Reshaping a minibinder for a bacterial helicase-like domain

The surface this binder covers is made of short helical stretches and loops, with valine, phenylalanine and tryptophan side chains, a glycine-rich segment and scattered charges. It belongs to a bacterial DNA2/NAM7 helicase-like C-terminal domain-containing protein. All structures and binding outcomes here are computed predictions, and none comes from an assay.

The target sequence: MVSAKLPKSSAIRDVLGPSTWSHVEGSGEDKWCQEEGDEVLRMLRKLKQMSVSPDLYVITPFVIVADRLRQTIRESDVLRGWVSEDEWHWINKRIGTVHTAQGREAEAVILVLGAPHQTQTGARGWAGARPNLLNVAVTRAKEAIYVIGNRQLWREAGFFRELDRRLP

The starting minibinder, 77 residues long: MTKKERAAEIFVEEMKKAPEEYKGDNEAFAEYAEKRNPGNDYDLIYEVVSQYAYALENGSDDFDDDPVLKKAIKELR

Computed backbone of the complex, before any changes:
Amino acid sequence: MVSAKLPKSSAIRDVLGPSTWSHVEGSGEDKWCQEEGDEVLRMLRKLKQMSVSPDLYVITPFVIVADRLRQTIRESDVLRGWVSEDEWHWINKRIGTVHTAQGREAEAVILVLGAPHQTQTGARGWAGARPNLLNVAVTRAKEAIYVIGNRQLWREAGFFRELDRRLP
Amino acid sequence: MTKKERAAEIFVEEMKKAPEEYKGDNEAFAEYAEKRNPGNDYDLIYEVVSQYAYALENGSDDFDDDPVLKKAIKELR
Repeated sequence: MVSAKLPKSSAIRDVLGPSTWSHVEGSGEDKWCQEEGDEVLRMLRKLKQMSVSPDLYVITPFVIVADRLRQTIRESDVLRGWVSEDEWHWINKRIGTVHTAQGREAEAVILVLGAPHQTQTGARGWAGARPNLLNVAVTRAKEAIYVIGNRQLWREAGFFRELDRRLP
Repeated sequence: MTKKERAAEIFVEEMKKAPEEYKGDNEAFAEYAEKRNPGNDYDLIYEVVSQYAYALENGSDDFDDDPVLKKAIKELR
């Protein structure tokens, strides 16, 4: 009989479930996808409803997507009454590109892919050719990683092919 | 003018001037360009130069829907 290890519990993982890649189709200006932003808000609102502290990073390959995520979350007021620190400070500290999470850890990472249009193969290829992006995203999440984006398009982009095989 | 358009202009101008030691290292180039152009976004300059390098290695037609990057490629060929 193999000795069983007790899984480490995570409040975020208890609410949002195990690591996964949620397929999201949609559109937006440049590399932004409105439907991906909506999914992030849904996840944050669920954590807030359950009174779970948002010990997480929201990261993305693209600066324009990071800017739009910060704007979307700020305008939604989801952080009001939920985070203990200044909301603007939380947004700037927790939402950005891979550099935002460098040298830090969190209970979870939400990886927002962007580049939702079929014609954006170059942008996805560029992001998928960079092992540091995926390595940082995966290693900064102590308990779970939640990938949000067009799985059909992104599974063809370099290292995202391996991520597709690893996540349900 | 968008932030990406400004970053691309910086990339083109600084690539024409940069010492050779900066041209083969995207991070070194972005730091060099940011120091010479204060108030501009390092991450966006880095994104532009690294996408340019990727496009040269893999073909620029994969960026057909990125007119800012395509313009920079044309100006530096």

Each candidate is made from the current lead, the best design so far, and compared with it.

Problem: Binder residues Phe29, in helix 2, and Val48, in helix 3, have no lasting contact with the target. What does p.Phe29Leu/p.Val48Ile do?

Solution: The candidate is more likely to bind, by the model, and becomes the current lead. Neither new side chain engages the target, so contacts do not explain the gain, and neither change can be credited alone.

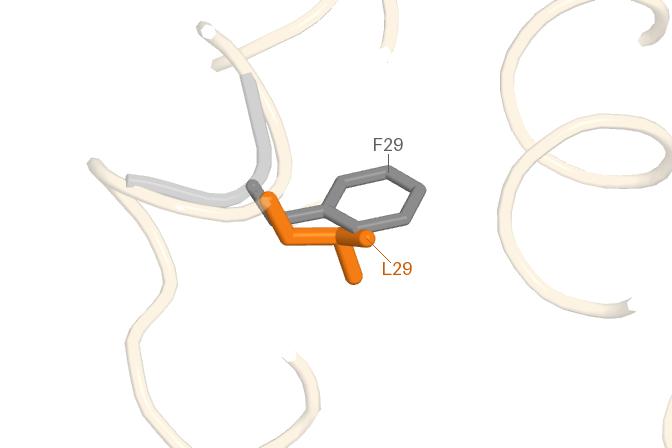
The binder's p.Phe29Leu change, old side chain gray and new orange, with no target residue (blue in other close-ups) near enough to draw. Throughout, dashed lines are the polar contacts of just the one model drawn; the text follows the consensus of the predictions, so the two can differ.

Problem: The binder's loop residue Asp65 hydrogen-bonds to target Thr119 and rests against it and Gln120. How does p.Asp65Ser fare?

Solution: The model finds binding far less likely. Serine only grazes both residues, suggesting that aspartate's reach or charge matters.

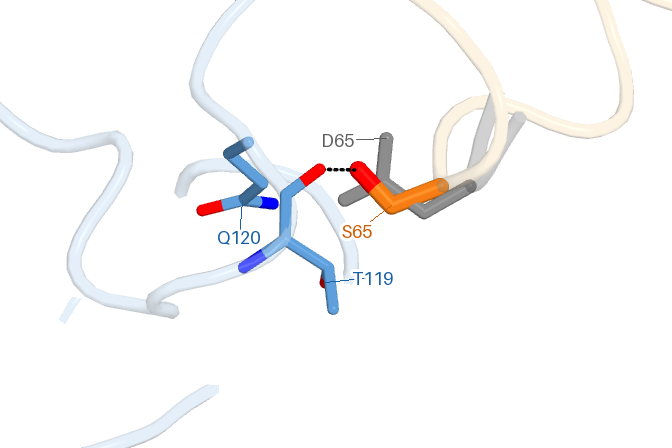
The p.Asp65Ser change beside target Thr119 and Gln120.

Problem: Gln51, in binder helix 3, lies against target Trp126. What follows from p.Gln51Leu?

Solution: This candidate is predicted to be less likely to bind. Leucine still meets Trp126, but other contacts go, including binder Ser50's packing there and the salt bridge from binder Lys3 to target Asp67. Glutamine's polar, slimmer side chain may seat the helix better.

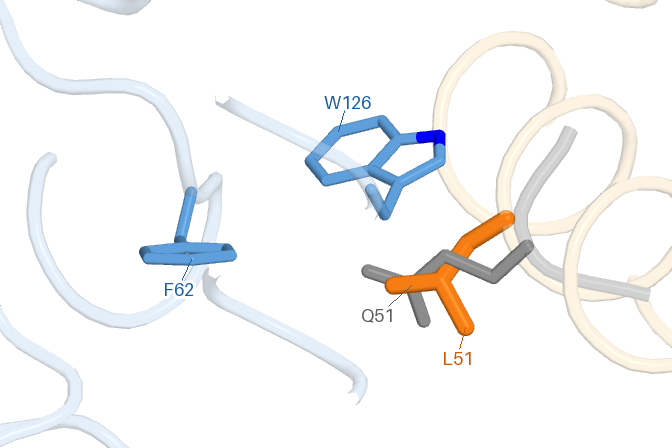
The p.Gln51Leu change with target Phe62 and Trp126.

Problem: In the binder's loop, Phe63 covers target Gly122 and Ala123. What happens with p.Phe63Tyr?

Solution: Binding becomes less likely, by the model. Tyrosine keeps Gly122 but loses Ala123, perhaps because its hydroxyl fits poorly against these small residues.

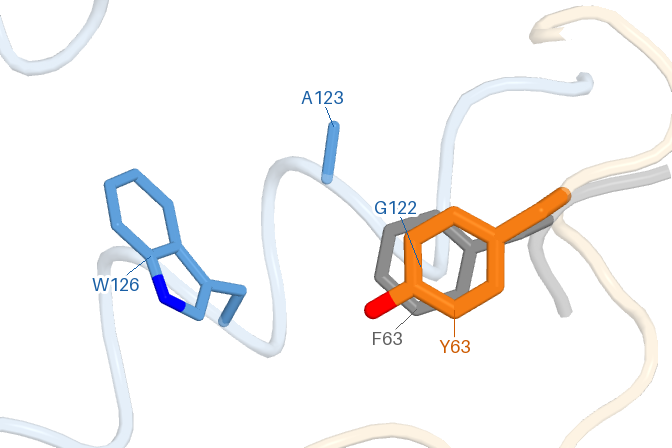
The p.Phe63Tyr change near target Gly122, Ala123 and Trp126.

Problem: Binder Asp66, also in the loop, forms a salt bridge with target Lys31. What does p.Asp66Tyr bring?

Solution: The computed chance of binding falls sharply. Tyrosine hardly reaches Lys31, and binder Asp65 stops packing against target Thr119. Losing the charge pair probably loosens the loop's hold.

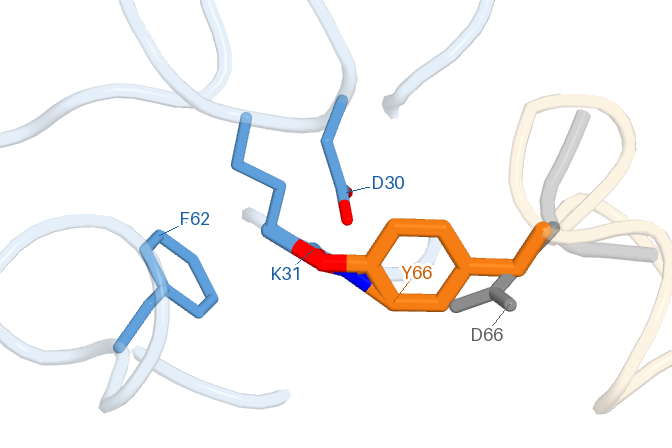
The p.Asp66Tyr change with target Asp30, Lys31 and Phe62.

Problem: Leu44, in binder helix 3, touches target Val63. How does p.Leu44Tyr compare?

Solution: By the model it is more likely to bind, and it becomes the current lead. Tyrosine keeps Val63 and adds packing and a hydrogen bond with target Asp67. Binder Asp43 shifts from target His99 to Val63, binder Glu47 also settles against Val63, and binder Tyr46 meets His99. The gain may come from the new bond or from this wider adjustment.

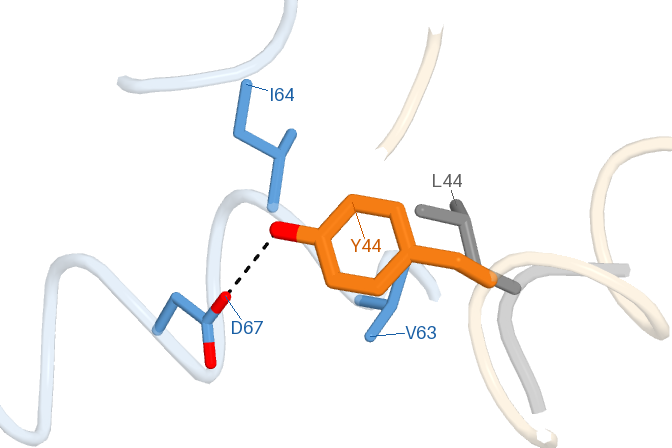
The p.Leu44Tyr change beside target Val63, Ile64 and Asp67.

Problem: Binder Tyr32, in helix 2, has no stable target contact, while Tyr44 engages target Val63 and Asp67. What comes of p.Tyr32Trp/p.Tyr44Leu?

Solution: The pair is much less likely to bind in the prediction. Trp32 stays off the interface, and Leu44 retains only Val63. Undoing the previous change plausibly contributes, but the tryptophan's share cannot be separated.

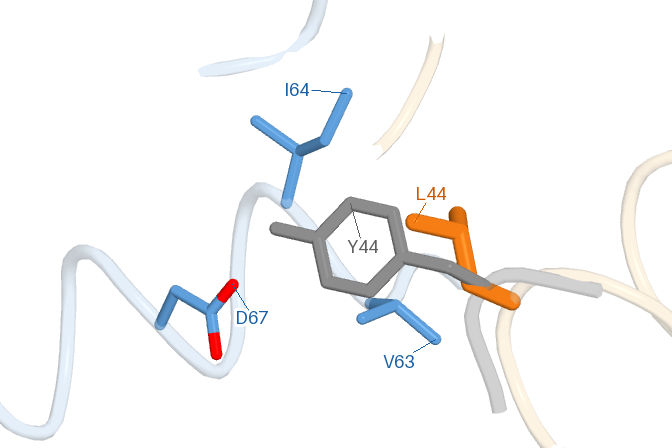
The p.Tyr44Leu change with target Val63, Ile64 and Asp67.

Problem: Glu47, in binder helix 3, nestles against target Phe62, Val63 and Trp126 and hydrogen-bonds to the Val63 backbone. What does p.Glu47Trp do?

Solution: The model rates it far less likely to bind. It cannot place the binder reliably, so the new contacts are unknown. A bulky ring presumably cannot replace a carboxylate that accepts a backbone hydrogen bond.

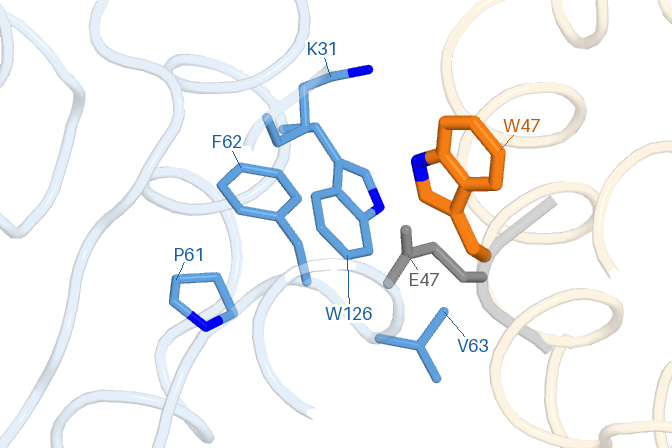
The p.Glu47Trp variant laid onto the earlier pose, with target Lys31, Phe62, Val63 and Trp126.

Problem: Binder Asp43, in helix 3, touches target Val63, and binder Asp65 lies against target Thr119 and Gln120. How does p.Asp43Lys/p.Asp65Thr turn out?

Solution: Predicted binding is far less likely. No trustworthy arrangement of the complex emerges. Two negative charges go and a positive one arrives, but either change could be responsible.

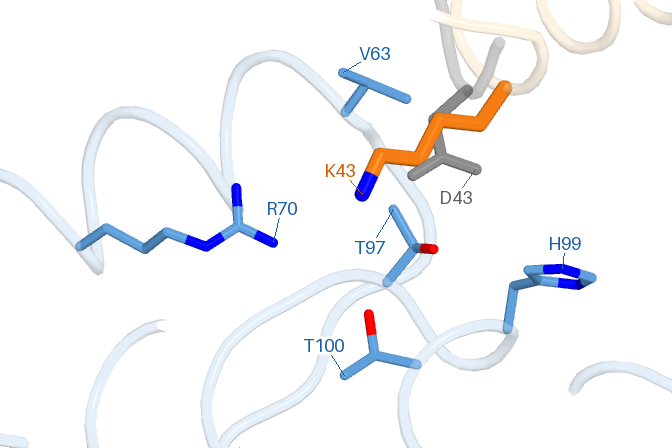
The p.Asp43Lys change near target Val63, Arg70 and His99.

Problem: Binder Glu47 combines packing with its bond to the target's Val63 backbone. What about p.Glu47Met?

Solution: This candidate is much less likely to bind, by the model. Its placement is uncertain too. Since both flexible methionine and bulky tryptophan fare badly, the missing carboxylate is a likelier cause than size alone.

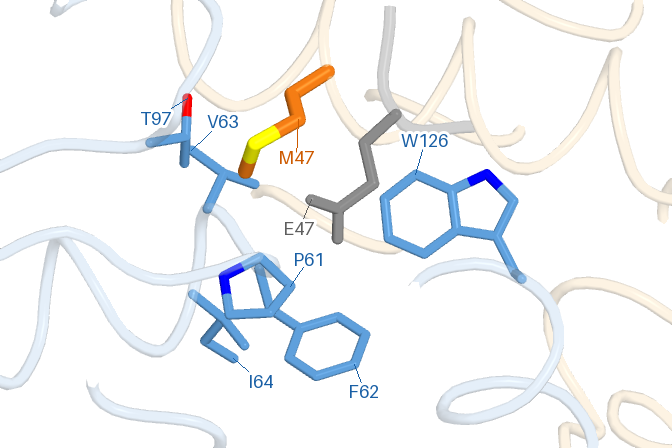
The p.Glu47Met variant laid onto the earlier pose, with target Phe62, Val63 and Trp126.

Problem: Binder Asp43 contacts target Val63, while Ser50, farther along helix 3, touches and hydrogen-bonds to target Trp126. What results from p.Asp43Met/p.Ser50Phe?

Solution: The modelled likelihood of binding drops steeply. There is no dependable structure to inspect. Phenylalanine cannot make serine's side-chain hydrogen bond, which may matter, but neither change is tested alone.

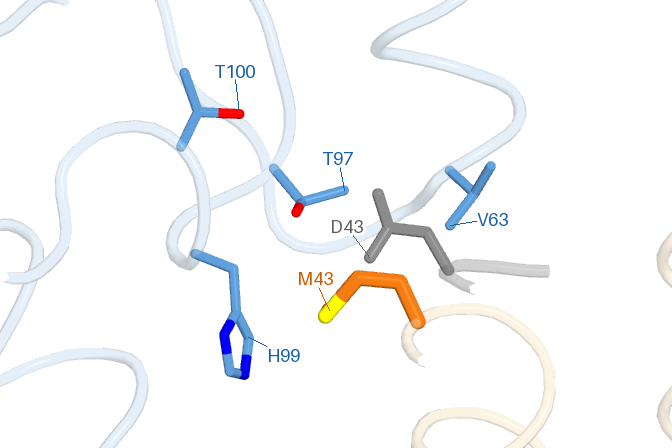
The p.Asp43Met change near target Val63, Thr97, His99 and Thr100.

Problem: The backbone of binder loop residue Asp62 hydrogen-bonds to that of target Gly122. What is the effect of p.Asp62Ile?

Solution: Binding is more likely, by the model, making this the current lead. Isoleucine merely brushes Gly122 and the bond is gone, so the contacts do not account for the improvement.

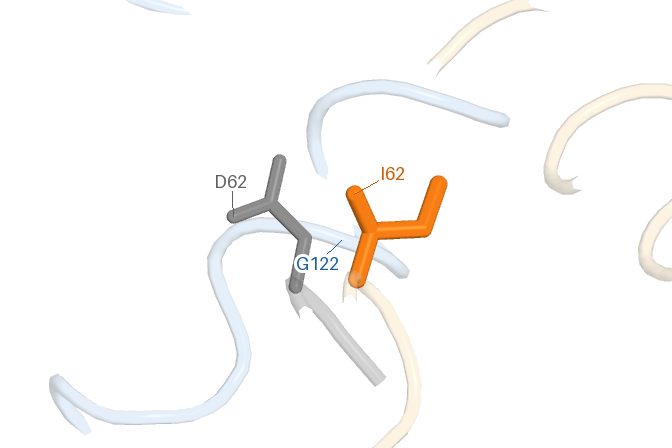
The p.Asp62Ile change beside target Gly122.

Problem: Binder Tyr44 now lies against target Val63, Ile64 and Asp67, with a hydrogen bond to Asp67. How does p.Tyr44Ala fare?

Solution: The model finds it about as likely to bind, and the current lead keeps tyrosine. Alanine touches only Val63, so tyrosine's extra contacts appear dispensable in this design. They do not fully explain its earlier advantage over leucine.

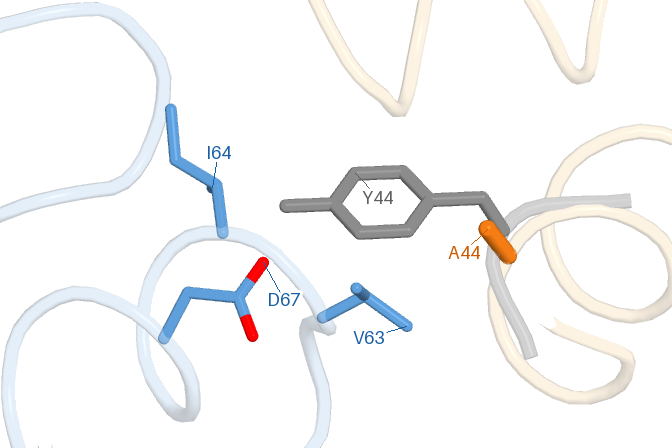
The p.Tyr44Ala change with target Val63, Ile64 and Asp67.

Problem: Lys4, in binder helix 1, forms a salt bridge with target Asp30, close to the similarly charged target Lys31. Binder Asp65 still meets target Thr119 and Gln120. What does p.Lys4Leu/p.Asp65Leu do?

Solution: The prediction makes binding far less likely. Leu4 loses the salt bridge and just skims target Val63, while Leu65 holds no consistent contact. Either loss could contribute.

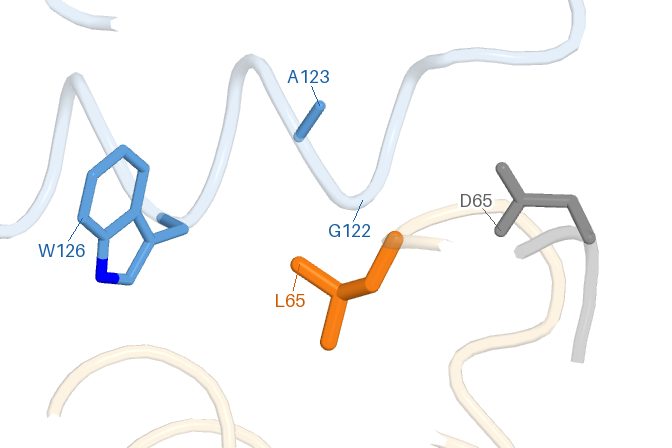
The p.Asp65Leu change, with the old binder laid onto the new pose, near target Gly122, Ala123 and Trp126.

Problem: With binder Asp65 resting on target Thr119 and Gln120, what does p.Asp65Leu do alone?

Solution: This candidate is also far less likely to bind, by the model. Leucine keeps Thr119 but loses Gln120. It is close to aspartate in size, and polar serine also does badly, so the position seems to favor the carboxylate.

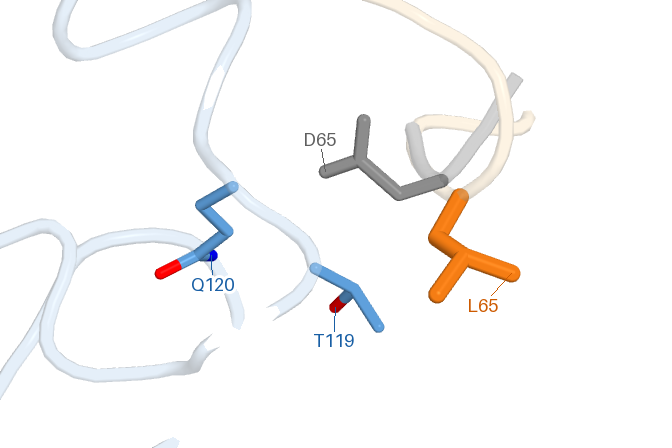
The p.Asp65Leu change beside target Thr119 and Gln120.

The best design overall carries p.Phe29Leu/p.Leu44Tyr/p.Val48Ile/p.Asp62Ile. By the model, it is far more likely to bind than the starting design, and its interface is predicted with confidence.

Its sequence: MTKKERAAEIFVEEMKKAPEEYKGDNEALAEYAEKRNPGNDYDYIYEIVSQYAYALENGSDIFDDDPVLKKAIKELR

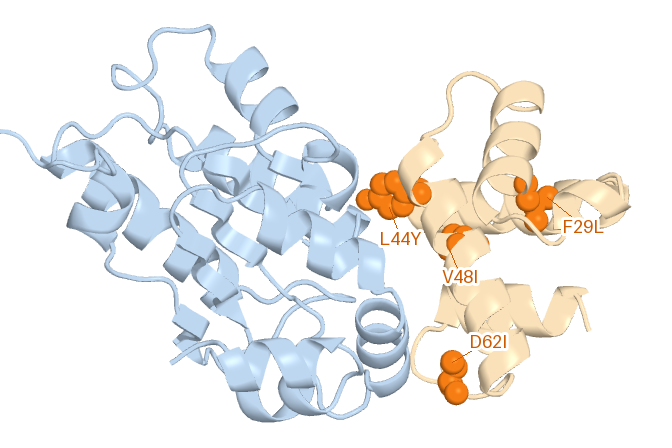
The whole final complex, target pale blue and binder pale orange, with side chains that differ from the start as orange spheres.

The predictions favor a binder whose third helix lies across target Phe62, Val63 and Trp126. On that helix, they favor glutamate at 47 to bond with the target backbone, glutamine over leucine at 51, and tyrosine over leucine at 44, where alanine also serves. Binder Ser50 and Tyr54 both contact Trp126, though neither is tested alone.

In the binder's loop, the preferences are isoleucine at 62, phenylalanine at 63 against target Gly122, aspartate at 65 beside target Thr119 and Gln120, and aspartate at 66 opposite target Lys31. Binder Lys3 and Lys4 add salt bridges to target Asp67 and Asp30, while Leu29 and Ile48 are favored as a pair away from the interface. The main thing to avoid is giving up the acidic side chains at 47, 65 and 66, where every replacement tried makes predicted binding far less likely.